# Substitutions in a minibinder against a Nostoc pentapeptide repeat protein

The target was a pentapeptide repeat-containing protein from Nostoc sp.

Target sequence: MDGEELRRRYAAGEINFSGLNLSGVNISGSEPMEDVFINIDLSGINLSGANLTDTILAGANLTDANLSNTNLTGANLGQCKLIRANLSGANLTKACLDVVKFMDSDMRGAEL

Starting binder: DEEEKREKAKEMLKELVENMTEKRIKKVVKELREMGIEDIDIVVIMLEVANESGDERAYELLLKLIKVLKQ

Folding the sequences together gives this model.
Amino acid sequence: MDGEELRRRYAAGEINFSGLNLSGVNISGSEPMEDVFINIDLSGINLSGANLTDTILAGANLTDANLSNTNLTGANLGQCKLIRANLSGANLTKACLDVVKFMDSDMRGAEL
Amino acid sequence: DEEEKREKAKEMLKELVENMTEKRIKKVVKELREMGIEDIDIVVIMLEVANESGDERAYELLLKLIKVLKQ
């Protein structure tokens, strides 16, 4: 599943993307290297247990998202809203977290 | 014990919010590491401090801590 398909399914009301292998996928549609940030609404998305290695989530609204036990190694989460997001057990090694909003999020058991 | 160590860390981080210079941040991180507190636990404790207070400066410190810890 590529980023356009994920975005299309989410816009159609699909929320459960748990356990998927989305390694290297541009989920948000942003182009951070070209300073293009798209503030796509992914609030409430369930990505628990997904492989998000080297994904681009930059700029996304992940309010209320379930990112528990995800592999976010090398992912770009810059400028994300992670308000009330569940990041427990997530692997954030080498992830970009610049300008993230963390209000009421959960990072217990995560890795930096 | 572990609860006392966690509460001391919480107090140190609350005090750091009031004067969060780069030099003080690095000094506190070094002290917390010397107490045996893992880097992720520094972040979790700081996130608790920020969530309990709702203070924007506490969230600012959280981001600075993450940056220092990931160096």

All structures and binding effects described here were computational predictions, not measurements.

## Helix 4 and the edge of helix 3

The first variant changed binder leucine 62, which lay against target Phe102, to lysine. With lysine installed, the binder was predicted to be far inferior to the starting design. No reliable complex emerged, perhaps because a charge suited this hydrophobic contact poorly.

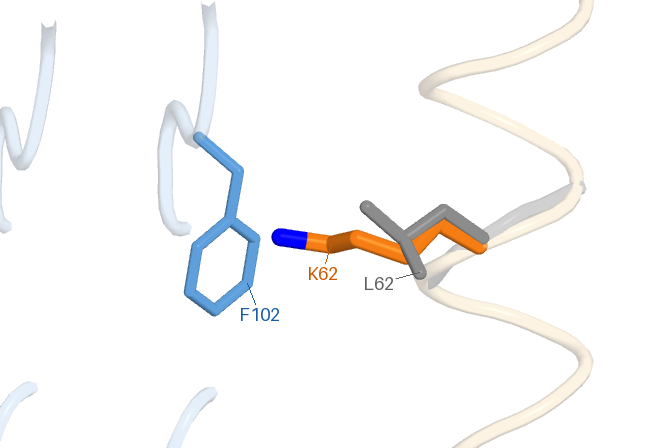
Leucine 62 to lysine, overlaid on the earlier pose beside target Phe102, with the old side chain gray, the new orange and target residues blue. Throughout, dashed lines are the polar contacts of just the one model drawn; the text goes by what most predictions agree on, which may be fewer bonds.

Binder lysine 70, hydrogen-bonded to the backbone of target Leu92 and Leu112, was changed to glutamine. Modelled with the target, this variant appeared a much stronger binder and became the working design. Gln70 bonded to the target's Ala95 backbone. Binder Ile66 and Leu69 gained contact with target Leu97 and Leu112, respectively, while binder Ile40 lost Leu112. The shorter, neutral amide may have let helix 4 settle closer.

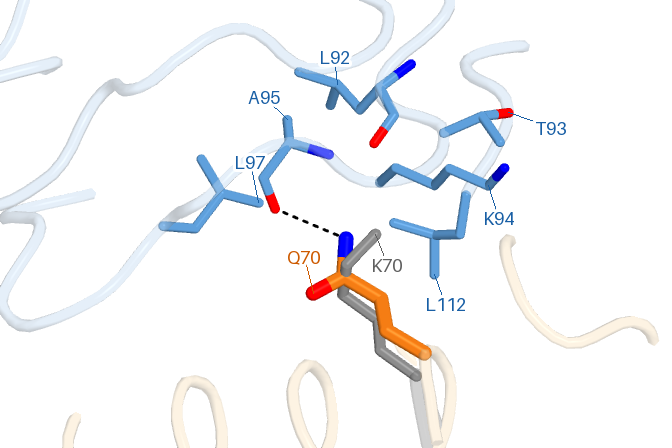
Lysine 70 to glutamine, with target Leu92, Ala95, Leu97 and Leu112.

Binder aspartate 39, which grazed target Leu112, was changed to phenylalanine. The resulting binder was predicted to fall far short of the working design. The ring found no lasting partner, and among other shifts binder Leu47 lost target Phe102, suggesting that the bulk disturbed the packing of helix 3.

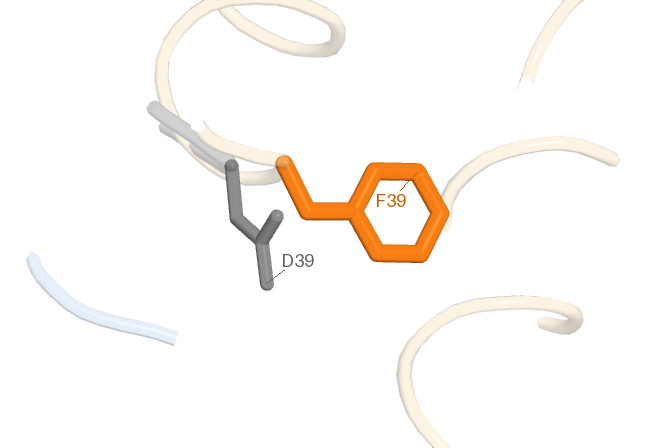
Aspartate 39 to phenylalanine, with no target residue near enough to draw.

Binder leucine 63, resting on target Val99 and Phe102, was changed to valine. Predicted binding was severely impaired. Valine kept Phe102 but lost Val99, probably for lack of reach.

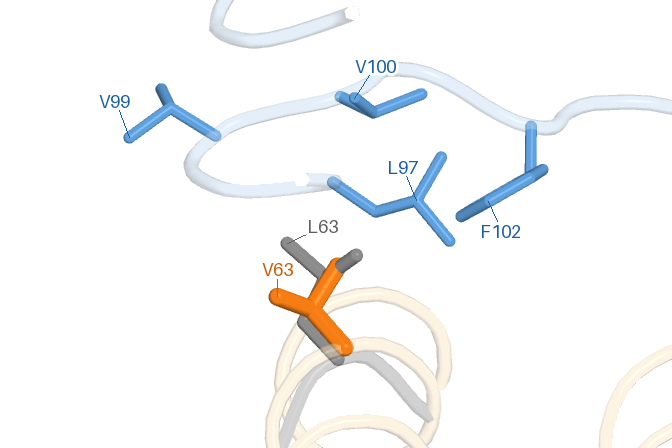
Leucine 63 to valine, with target Val99 and Phe102.

## Across helices 3 and 4

One variant combined binder isoleucine 40 to tyrosine, tyrosine 59 to valine and glutamine 70 to valine. The original residues touched target Ala110, Met103 and the Ala95 backbone, respectively. With these installed, the binder was expected to be greatly inferior, and it could not be placed reliably. Valine cannot form a side-chain hydrogen bond, but no individual substitution could be blamed.

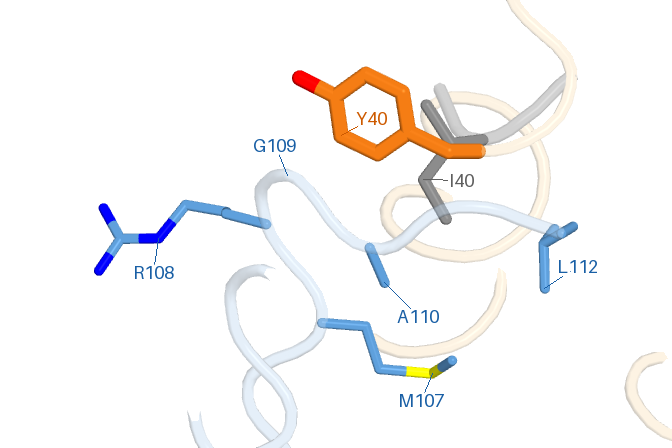
Isoleucine 40 to tyrosine, with target Met107, Arg108, Ala110 and Leu112.

Another combined binder leucine 47 to tyrosine, asparagine 51 to phenylalanine and leucine 62 to glutamate. Both leucines contacted target Phe102, Leu47 also met target Met107, and Asn51 bonded to the target's Asp104 backbone. In the model, this was a far weaker binder with no dependable placement. Crowding, a lost hydrogen bond or charge beside Phe102 could each have contributed.

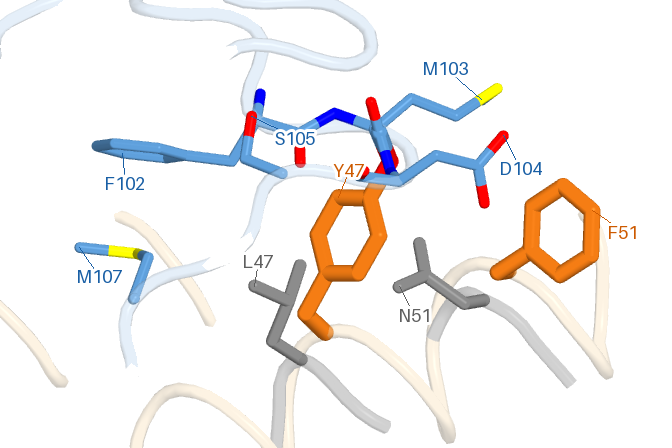
Leucine 47 to tyrosine and asparagine 51 to phenylalanine, with target Phe102, Asp104 and Met107.

Binder isoleucine 40, against target Ala110, was changed to valine. The binder bearing valine substantially underperformed the working design in prediction. Val40 still touched Ala110, and binder Val43 gained target Leu112, so the contacts did not explain the loss.

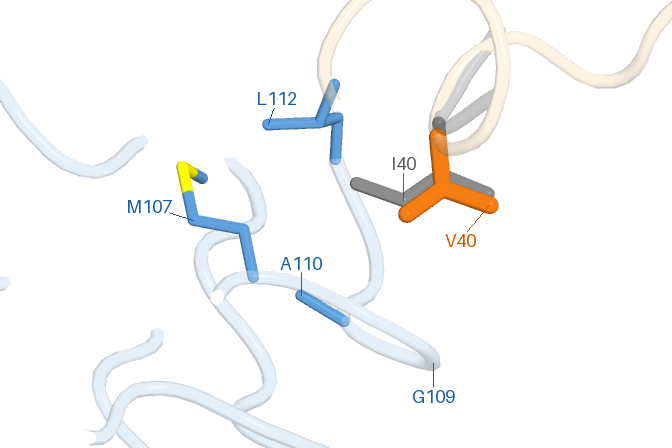
Isoleucine 40 to valine, with target Ala110 and Leu112.

Binder tyrosine 59, which lay on target Met103, was changed to leucine. Computed binding was sharply reduced. Leucine retained Met103, while binder Ile40 and Asn51 added packing against target Leu112 and Asp104, respectively. These contacts offered no explanation, although the broad ring may have covered methionine better.

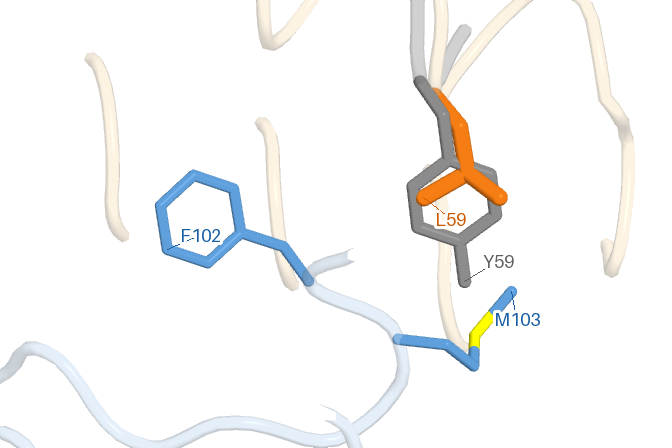
Tyrosine 59 to leucine, with target Phe102 and Met103.

Binder leucine 47, bridging target Phe102 and Met107, was changed to alanine. With alanine in place, the binder was predicted to be much poorer. Ala47 made no persistent target contact and probably left a gap between these hydrophobic residues.

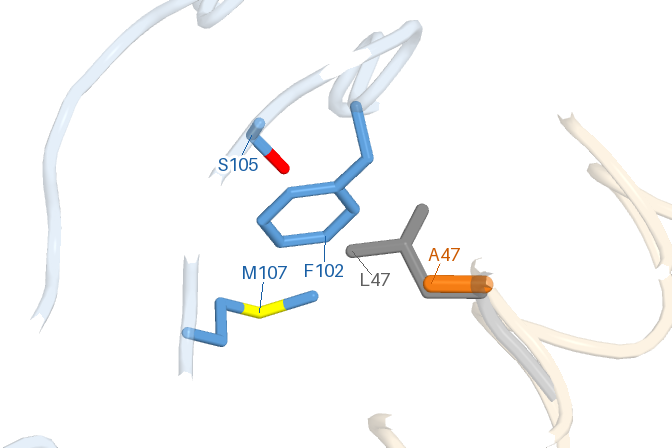
Leucine 47 to alanine, with target Phe102, Ser105 and Met107.

## The backbone-binding positions and their surroundings

Binder asparagine 51, hydrogen-bonded to the target's Asp104 backbone, was changed to aspartate. The modelled variant appeared a stronger binder and became the working design. Asp51 kept the bond, and binder Leu47 gained target Ser105. A carboxylate may accept a backbone hydrogen bond more strongly than an amide, here perhaps outweighing the like charge of Asp104 nearby.

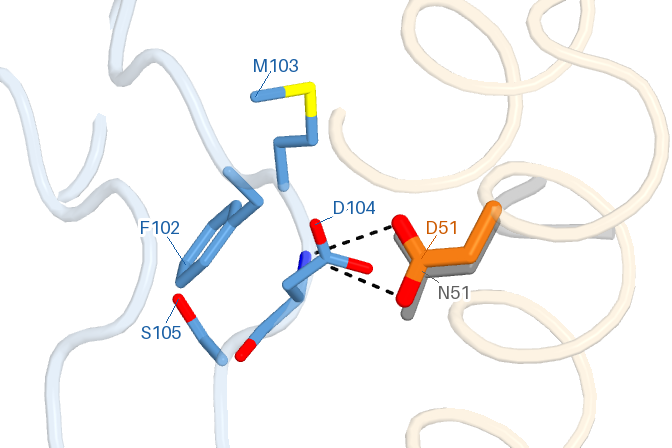
Asparagine 51 to aspartate, with target Asp104 and Ser105.

Binder glutamine 70, bonded to the target's Ala95 backbone, was changed to tyrosine. The binder carrying tyrosine was predicted to trail the working design by a wide margin. Tyr70 bonded instead to the target's Leu92 backbone and lay against target Leu112, which binder Ile40 gained and binder Leu69 lost. This resembled the Lys70 arrangement, suggesting that reaching Ala95 and preserving Leu69 packing mattered.

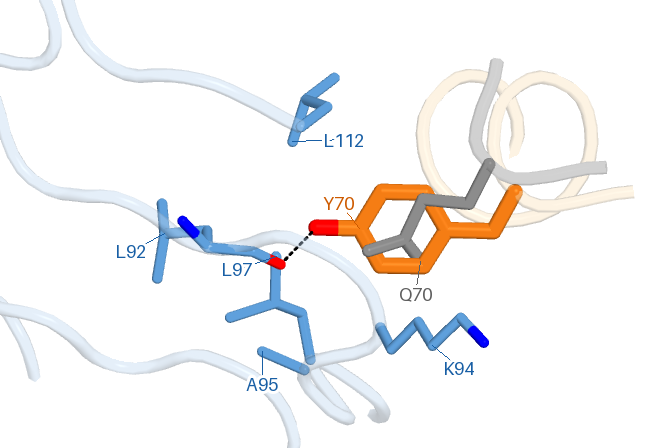
Glutamine 70 to tyrosine, with target Leu92, Ala95 and Leu112.

Binder aspartate 1 to serine, valine 43 to alanine and methionine 46 to glutamine were introduced together. Of the original residues, only Val43 consistently touched the target, at Met107. Predicted binding improved, and all three were carried into the working design. Ala43 only brushed target Met107 and Leu112, while Ser1 and Gln46 made no stable contact. Binder Leu62 gained Met107, and binder Ile40 and Gln70 packed against Leu112. Alanine may have made room for them, but its effect was not isolated.

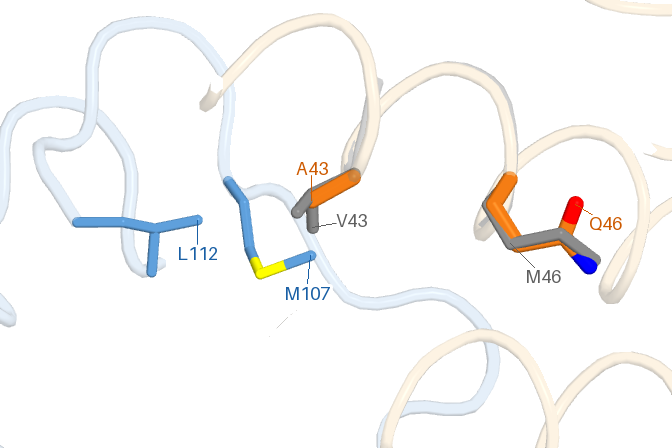
Valine 43 to alanine and methionine 46 to glutamine, with target Met107 and Leu112.

A further variant combined binder leucine 47 to arginine, aspartate 51 to glutamate and glutamine 70 to phenylalanine. On the target, Leu47 touched Phe102, Ser105 and Met107, Asp51 bonded to the Asp104 backbone, and Gln70 now bonded to both the Leu92 and Ala95 backbones. With these installed, the binder was expected to be far inferior, and no credible complex was obtained. Buried charge or disrupted hydrogen bonds were plausible causes.

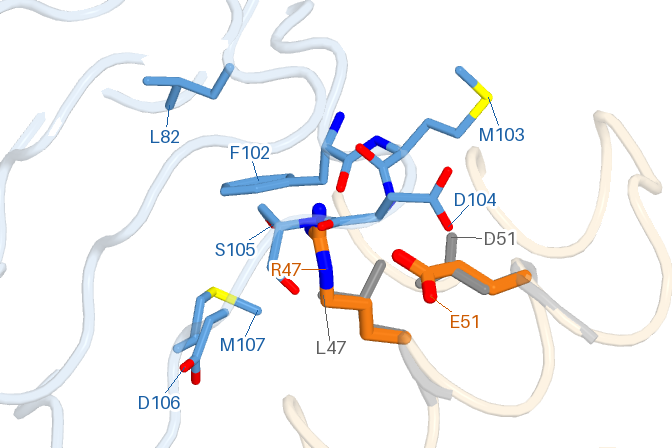
Leucine 47 to arginine and aspartate 51 to glutamate, overlaid on the earlier pose with target Phe102, Asp104 and Met107.

Binder alanine 43 to glycine, leucine 47 to phenylalanine and glutamine 70 to glutamate altered the light contact with target Met107 and Leu112, the packing at target Phe102, and the bonds to target Leu92 and Ala95. The modelled variant appeared much weaker, with an uncertain placement. Glycine can loosen a helix, phenylalanine adds bulk and glutamate cannot donate to backbone carbonyls, but these effects were inseparable.

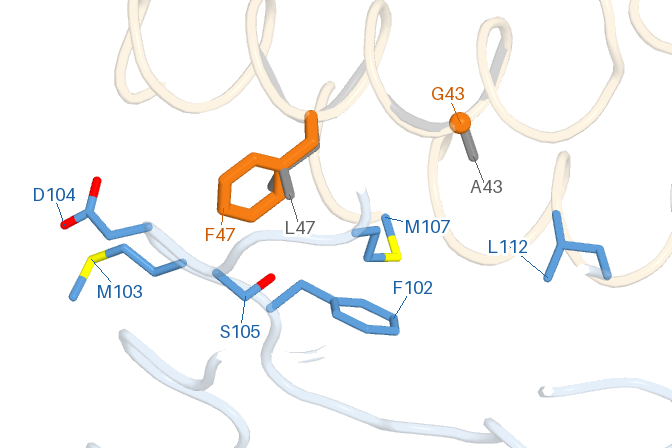
Leucine 47 to phenylalanine and alanine 43 to glycine, overlaid on the earlier pose with target Phe102, Met107 and Leu112.

Binder isoleucine 40, then against target Ala110 and Leu112, was changed to serine, alongside the backbone-binding aspartate 51 to asparagine and glutamine 70 to serine. This binder was predicted to perform far below the working design. Ser40 bonded to the target's Leu112 backbone and Asn51 to those of Asp104 and Ser105, but Ser70 held no steady contact. Amid other rearrangements, binder Leu47 lost target Phe102 and binder Leu69 lost Leu112. The new bonds apparently did not offset the combined losses.

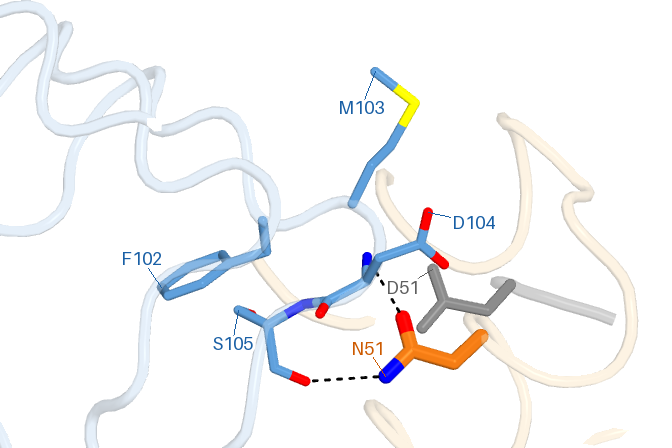
Aspartate 51 to asparagine, with target Asp104 and Ser105.

Binder lysine 67, salt-bridged to target Asp98, was changed to asparagine. Predicted binding was essentially unchanged, and the working design was retained. The bridge disappeared, as did the packing of binder Gln70 on target Leu112, suggesting that neither was essential.

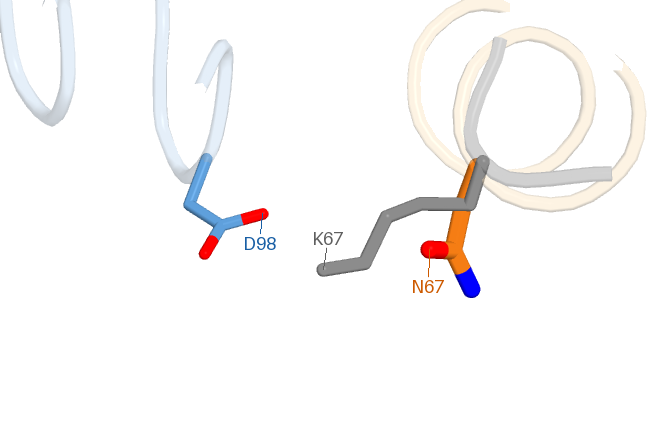
Lysine 67 to asparagine, with target Asp98.

## The interface as a whole

The best design carried Ser1, Ala43, Gln46, Asp51 and Gln70. Its interface was modelled confidently, and its predicted binding far exceeded that of the starting design.

Final binder: SEEEKREKAKEMLKELVENMTEKRIKKVVKELREMGIEDIDIAVIQLEVADESGDERAYELLLKLIKVLQQ

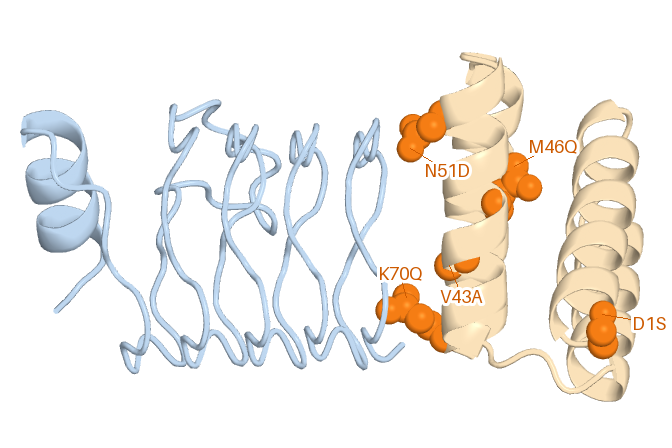
The final complex, with the target pale blue, the binder pale orange and side chains differing from the start as orange spheres.

The predictions favored a hydrophobic face against the target's loops, with binder Leu47, Leu62 and Leu63 around target Phe102, binder Tyr59 on target Met103, and binder Ile40 on target Ala110 and Leu112. Binder Val44, Ile66 and Leu69 completed this face but were not varied. Polar side chains were favored where they met target backbone: aspartate at binder position 51 for Asp104, and glutamine at 70 for Leu92 and Ala95. Alanine was accommodated at 43, and the salt bridge from 67 appeared dispensable. The predictions disfavored smaller side chains at 40, 47, 59 and 63, lysine at 62, phenylalanine at 39, and lysine or tyrosine at 70.